Client: A histidine stands out at this site, on a helix it shares with a phenylalanine and a valine. The target is a DUF3791 domain-containing protein from Bacteroides cellulosilyticus.

Its sequence is: MDGRFFPHHFFIKPLISFIFVLLKGGINNMNLNYPIEDKVEFLIACVAEFAKAHSLNKKQAFNYIERYKGLDFIKKHYGVEHTFSFRDVVQHITDYCHRQGGALML

My starting minibinder, 83 residues long, is: PPRPSAEELFPIVLRMDYEVRRALAQGIVRVALDGLDEERVYESLRRRFARVDPEKRELALEFFRRVMEEYGPEVARELRRAA

That histidine is the target's H77. How should I read your answers about mutating the binder?

Consultant: The structures and outcomes all come from a structural model, so they are plausible predictions that no measurement has confirmed. Each step is compared with the parent, meaning the best design so far.

Client: What does D34L do, on the binder's second helix?

Consultant: Predicted binding is greatly improved, and this becomes the parent. The starting design cannot be placed reliably on the target. Now the leucine nestles against target F73, H77, E81 and H92, while its backbone hydrogen-bonds to target R99. Aspartate probably suits this spot poorly because its charge would be partly buried beside a glutamate.

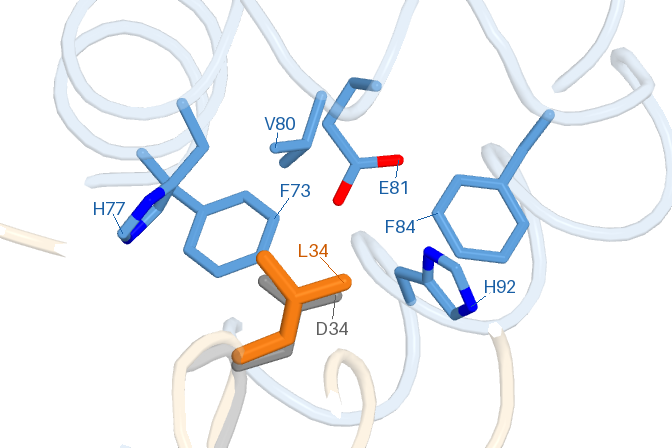
D34L near target F73, H77, E81 and H92, with the old binder laid onto the new pose, the old side chain gray, the new one orange and target residues blue. Throughout, dashed lines are the polar contacts of just the one model drawn; the discussion ignores those that don't recur across predictions.

Client: What about E7F+L33N?

Consultant: By the model, that design is far less likely to bind. In the parent, E7 on the first helix rests on target F11, and L33 on the second covers target H77 and V80. The variant has no dependable placement. Losing leucine's nonpolar surface may matter, but either mutation could be responsible.

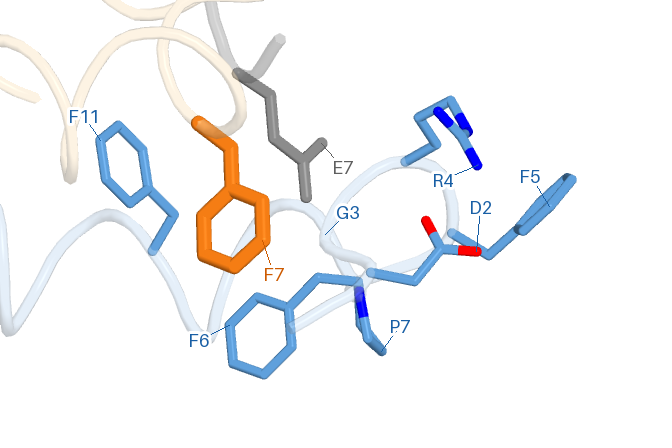
E7F with target F5, F6, P7 and F11.

Client: And E7P+L33M, at the same positions?

Consultant: Predicted affinity is lower. The proline meets target F6 as well as F11, but the methionine only grazes target H77 and V80. Binder R22 loses its hydrogen bond to the backbone of target L23, and binder F63 and V75 leave target F18 and L15, respectively. The two mutations' effects cannot be separated.

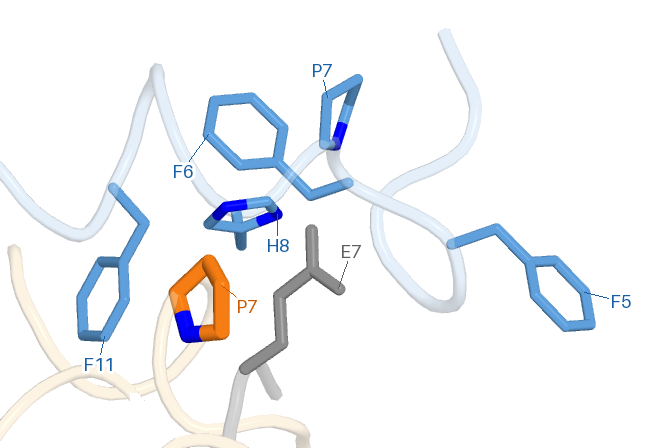
E7P with target F6, P7 and F11.

Client: How does Y18E fare, on the second helix?

Consultant: It sharply reduces predicted binding. The tyrosine lies against target L22, which glutamate hardly reaches, and binder R22 again loses its bond to target L23. A short, charged side chain is presumably poor cover for a leucine.

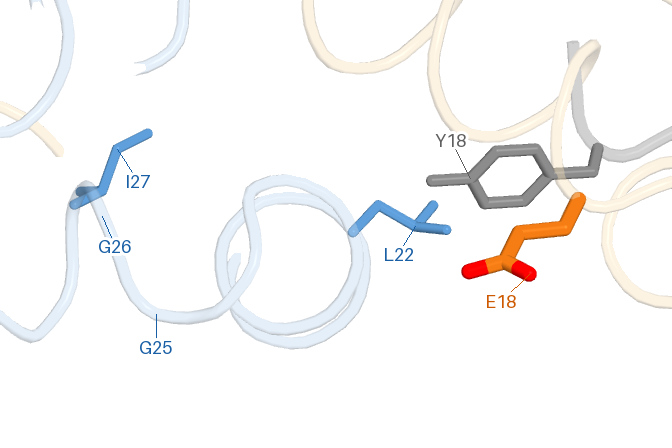
Y18E with target L22, G25, G26 and I27.

Client: What happens with E74F, on the fourth helix?

Consultant: The model makes it less likely to bind. Both side chains contact target I12. Binder Y71 gains contact with target L15, while the bond from binder R22 to target L23 disappears. The ring finds no new partner, though the local contacts do not explain the decline.

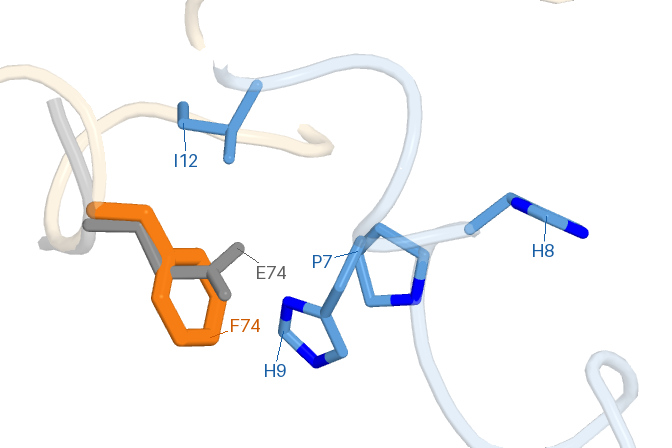
E74F with target H8, H9 and I12.

Client: And R30P, on the second helix?

Consultant: Predicted affinity is much lower. The arginine lies along target F84 and H92 and hydrogen-bonds to the latter; with proline, no convincing complex emerges. Proline lacks the backbone amide hydrogen that a helix uses, so it may distort this whole binding segment.

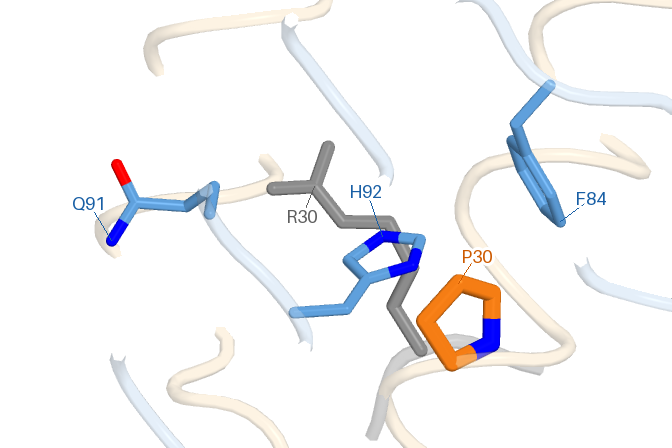
R30P with target F84, Q91 and H92.

Client: What comes of E70D+L79H, both on the fourth helix?

Consultant: Predicted binding is greatly reduced, and the binder's position becomes uncertain. The parent's E70 only brushes target H8, whereas its L79 sits against target I16 and F20. A polar histidine on that greasy patch is the likelier culprit, but this step does not isolate it.

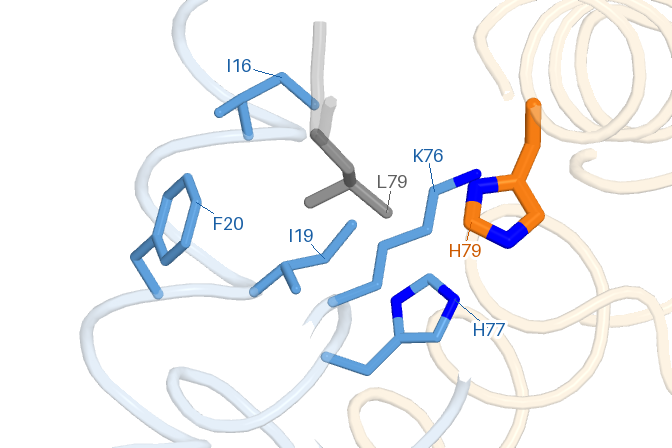
L79H near target I16, I19 and F20, with the variant laid onto the parent's pose.

Client: How about R40W+Y71W?

Consultant: The pair is much less likely to bind, by the model. On the third helix, position 40 trades a faint contact with target L106 for packing against target D95. On the fourth, W71 keeps target H8 and F11 and adds I12. Binder A25 also reaches target L23. However, binder R22 loses its bond to that residue, and binder L34 loses target E81 and the bond to R99. The bulky rings may gain local contact at the expense of the overall fit.

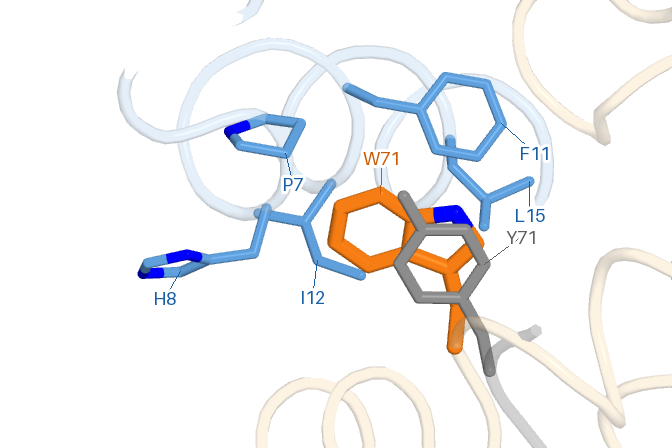
Y71W with target H8, F11, I12 and L15.

Client: What does R22E do, on the second helix?

Consultant: Predicted affinity is far lower. The arginine hydrogen-bonds to the backbone of target L22 and L23 and leans on target L22 and G26. Glutamate merely skims target L22 and K24. Its charged side chain cannot donate a hydrogen bond to a backbone carbonyl, which suggests that a donor is useful here.

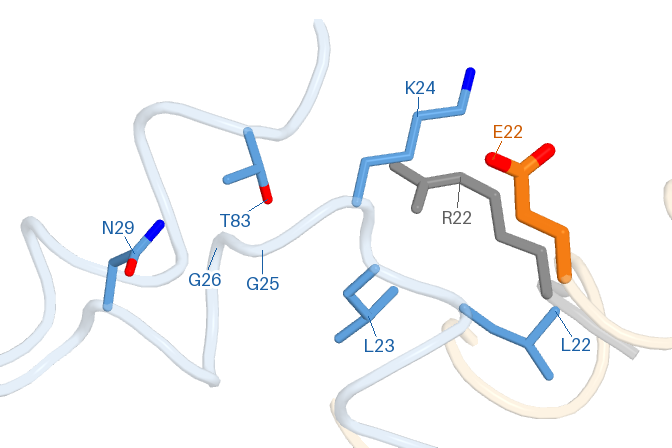
R22E with target L22, L23, K24 and G26.

Client: And L36K, in the loop after that helix?

Consultant: There is a large reduction in predicted binding. Leucine rests on target H92, which lysine scarcely meets. Binder Y71 picks up target L15, but binder I28 and L33 lose target I19 and H77, respectively, and binder R22 loses its bond to target L23. The loop leucine may help seat the neighboring helix.

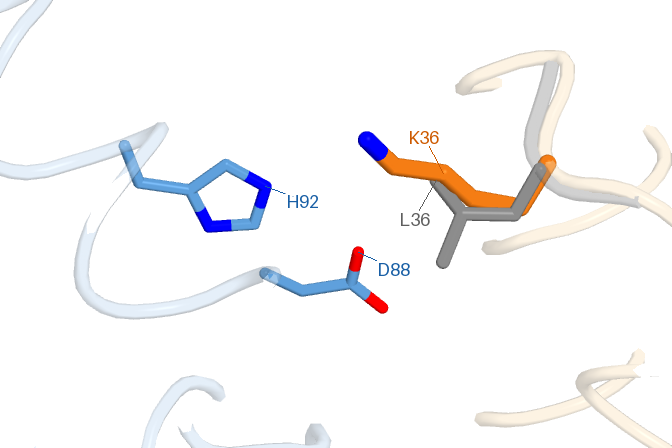
L36K near target D88 and H92, with the old binder laid onto the new pose.

Client: What about F10M, on the first helix?

Consultant: Predicted affinity is higher, so F10M joins D34L in the parent. Phenylalanine contacts target F11, P14 and F18; methionine keeps both rings and exchanges P14 for L15. Binder Y71 also meets target L15, although binder V29 leaves target L23. A flexible nonpolar chain may follow this surface better than a rigid ring.

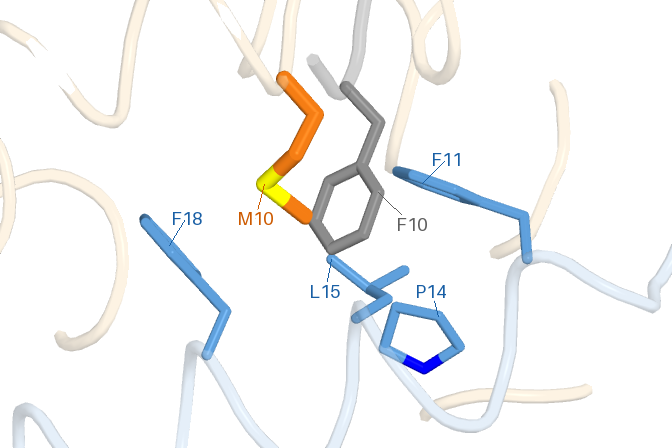
F10M with target F11, P14, L15 and F18.

Client: How does Y18E+L34H turn out?

Consultant: It is far less likely to bind, according to the model. The parent has Y18 on target L22 and L34 among target F73, H77, E81 and H92, while the variant finds no reliable position. Y18E was very damaging alone and could account for this, so the step says little about L34H.

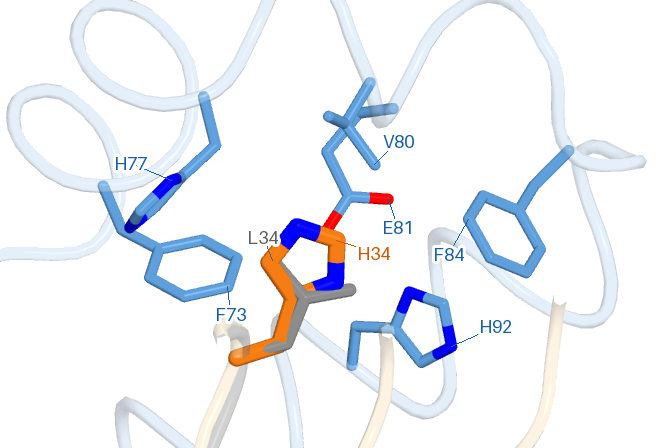
L34H near target F73, H77, E81 and H92, with the variant laid onto the parent's pose.

Client: And F63M, on the fourth helix?

Consultant: Predicted binding is reduced. Phenylalanine sits against target F18, whereas methionine makes only a glancing contact with target F11. The same exchange that helped at binder position 10 seems here to remove useful packing between rings.

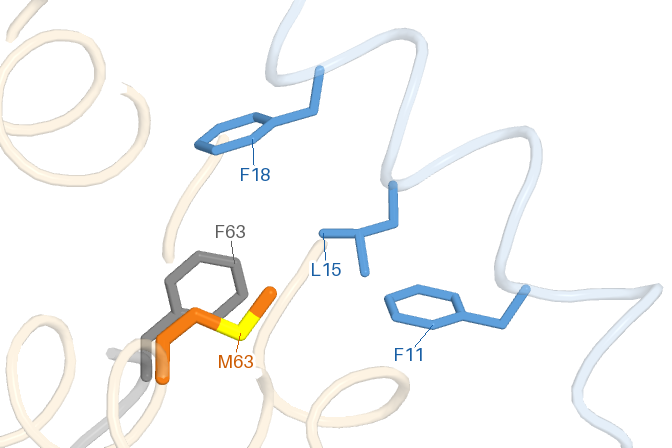
F63M with target F11, L15 and F18.

Client: What does A82T do, near the end of that helix?

Consultant: Predicted binding is essentially unchanged, and the parent keeps alanine. Either residue contacts target F20. Binder V29 gains contact with target V80, with no evident benefit.

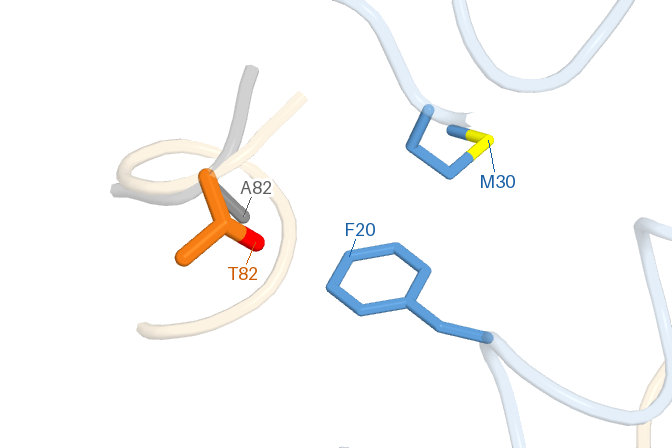
A82T with target F20 and M30.

Client: How about Y18K?

Consultant: That gives lower predicted affinity. Like glutamate, lysine keeps little of the tyrosine's contact with target L22. Since both charges do worse, the shared problem is probably the loss of the ring's broad surface.

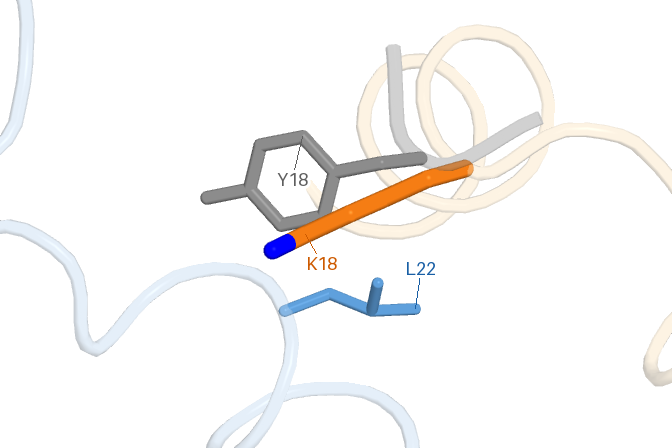
Y18K with target L22.

Client: What happens with R30L?

Consultant: The design is more likely to bind, by the model, and R30L is carried forward. In the parent, arginine contacts target F84 and H92 and hydrogen-bonds to target Q91 and H92. Leucine gives up those bonds and settles against target F73 and H92.

Elsewhere, binder R22 moves its hydrogen bonding from the backbone of target L22 and T83 to that of G79, and now lies against target L22 and V80. Binder Q26 leaves target F84. A nonpolar residue that, unlike proline, favors a helix appears to suit these rings, though the wider rearrangement may contribute.

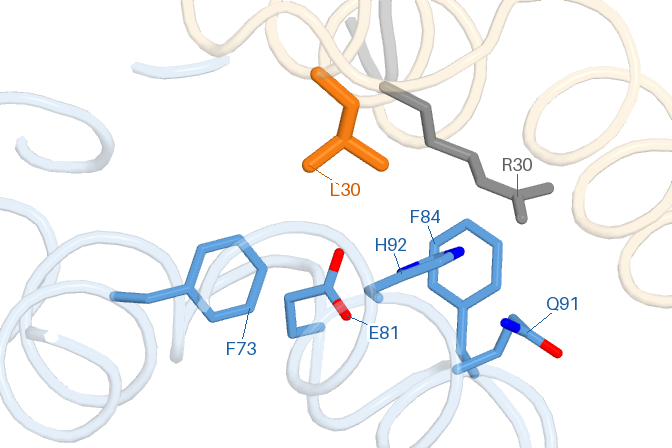
R30L with target F73, F84, Q91 and H92.

Client: And R21I+Q26E, both on the second helix?

Consultant: Predicted binding is severely reduced, with no trustworthy arrangement of the complex. The parent's R21 lies across target F18 and L22, and its Q26 hydrogen-bonds to target H77 and E81 while touching V80. Glutamate would remove a donor and put a negative charge beside target E81. That is a plausible cause, but R21I may share the blame.

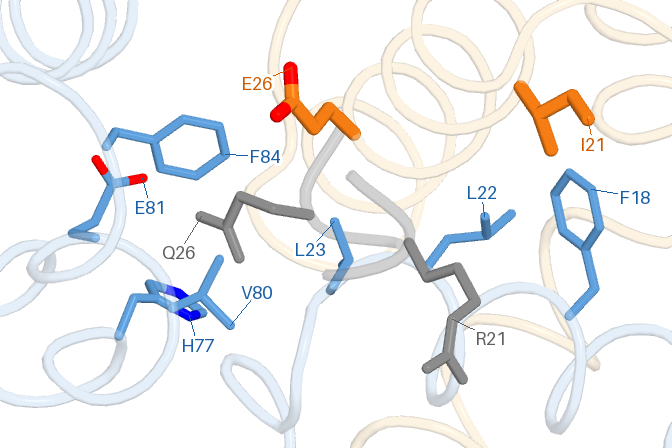
R21I+Q26E with target F18, L22, H77, V80 and E81.

Client: What about V75L, on the fourth helix?

Consultant: Predicted affinity stays about the same, so valine remains. Leucine extends the contact from target L15 to I12 and I16 as well. Binder R22 regains a bond to the backbone of target L22, and binder L79 reaches target I19. Added contact does not always bring a better prediction.

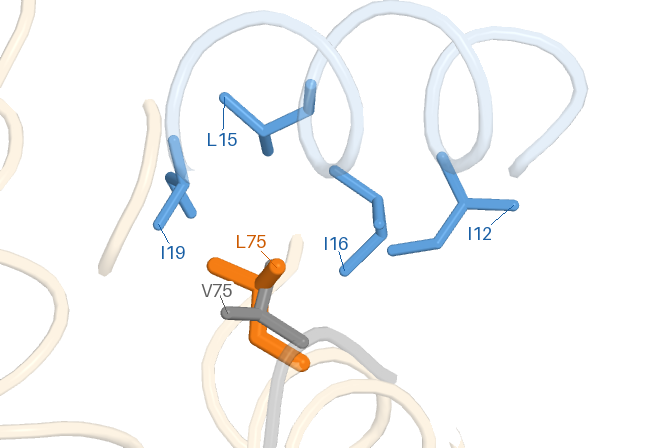
V75L with target I12, L15, I16 and I19.

Client: How does R22Q+L34H fare?

Consultant: Predicted binding is improved, and both mutations are kept. The arginine contacts target L22 and V80 and hydrogen-bonds to target Y34 and the backbone of G79. Glutamine stays on target V80 and bonds to the backbone of target L22. At binder position 34, histidine preserves leucine's contacts with target F73 and Y96 and the backbone bond to R99, while packing against target H77 gives way to a hydrogen bond. Both new side chains can donate hydrogen bonds without carrying a charge, which may suit these partly nonpolar surroundings, but neither can be credited alone.

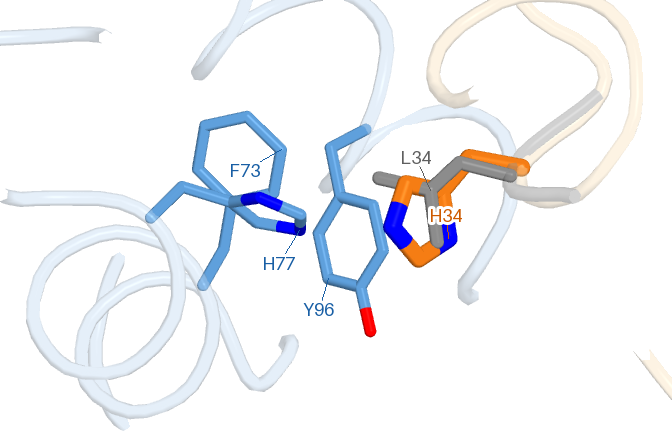
L34H with target F73, H77 and Y96.

Client: Which design is best overall?

Consultant: That one, with F10M+R22Q+R30L+D34H relative to the start. Its predicted affinity is far higher than the starting design's, and its interface is modelled with confidence.

Its sequence is: PPRPSAEELMPIVLRMDYEVRQALAQGIVLVALHGLDEERVYESLRRRFARVDPEKRELALEFFRRVMEEYGPEVARELRRAA

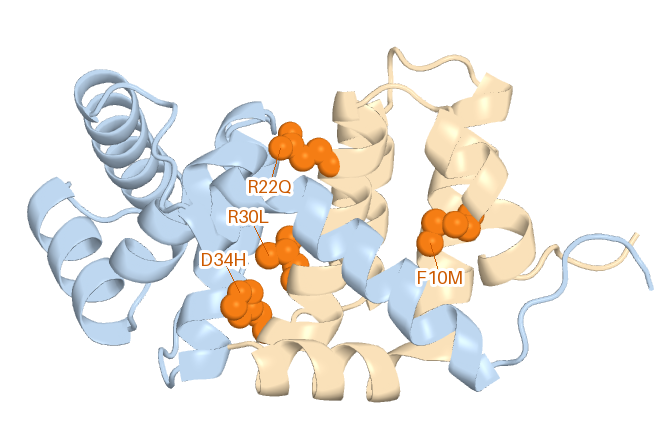
The whole final complex, with the target pale blue, the binder pale orange and side chains that differ from the start as orange spheres.

Client: So what does this target want from a binder?

Consultant: The predictions favor covering two regions. Around target F73, H77, H92 and Y96, they favor leucine at binder positions 30 and 36. At binder position 34, leucine in place of aspartate brings the largest gain, and histidine serves well in combination with Q22. Binder position 22 appears to want a donor for the target backbone, and binder Q26 supplies hydrogen bonds to target H77 and E81. Nearby, binder R40 and R47 form modelled salt bridges with target D95 and D88, though no step isolates their value.

Along the target's greasy helix, from F11 to L23, the predictions favor methionine at binder position 10 and aromatic rings at 18 and 63, with binder V75 and L79 adding nonpolar cover.

They argue against aspartate at binder position 34, either charge at 18, glutamate at 22, proline at 30 and lysine at 36. Extra bulk is no shortcut to predicted affinity: it changes little at 75 and 82, and lowers it with phenylalanine at 74 or tryptophans together at 40 and 71.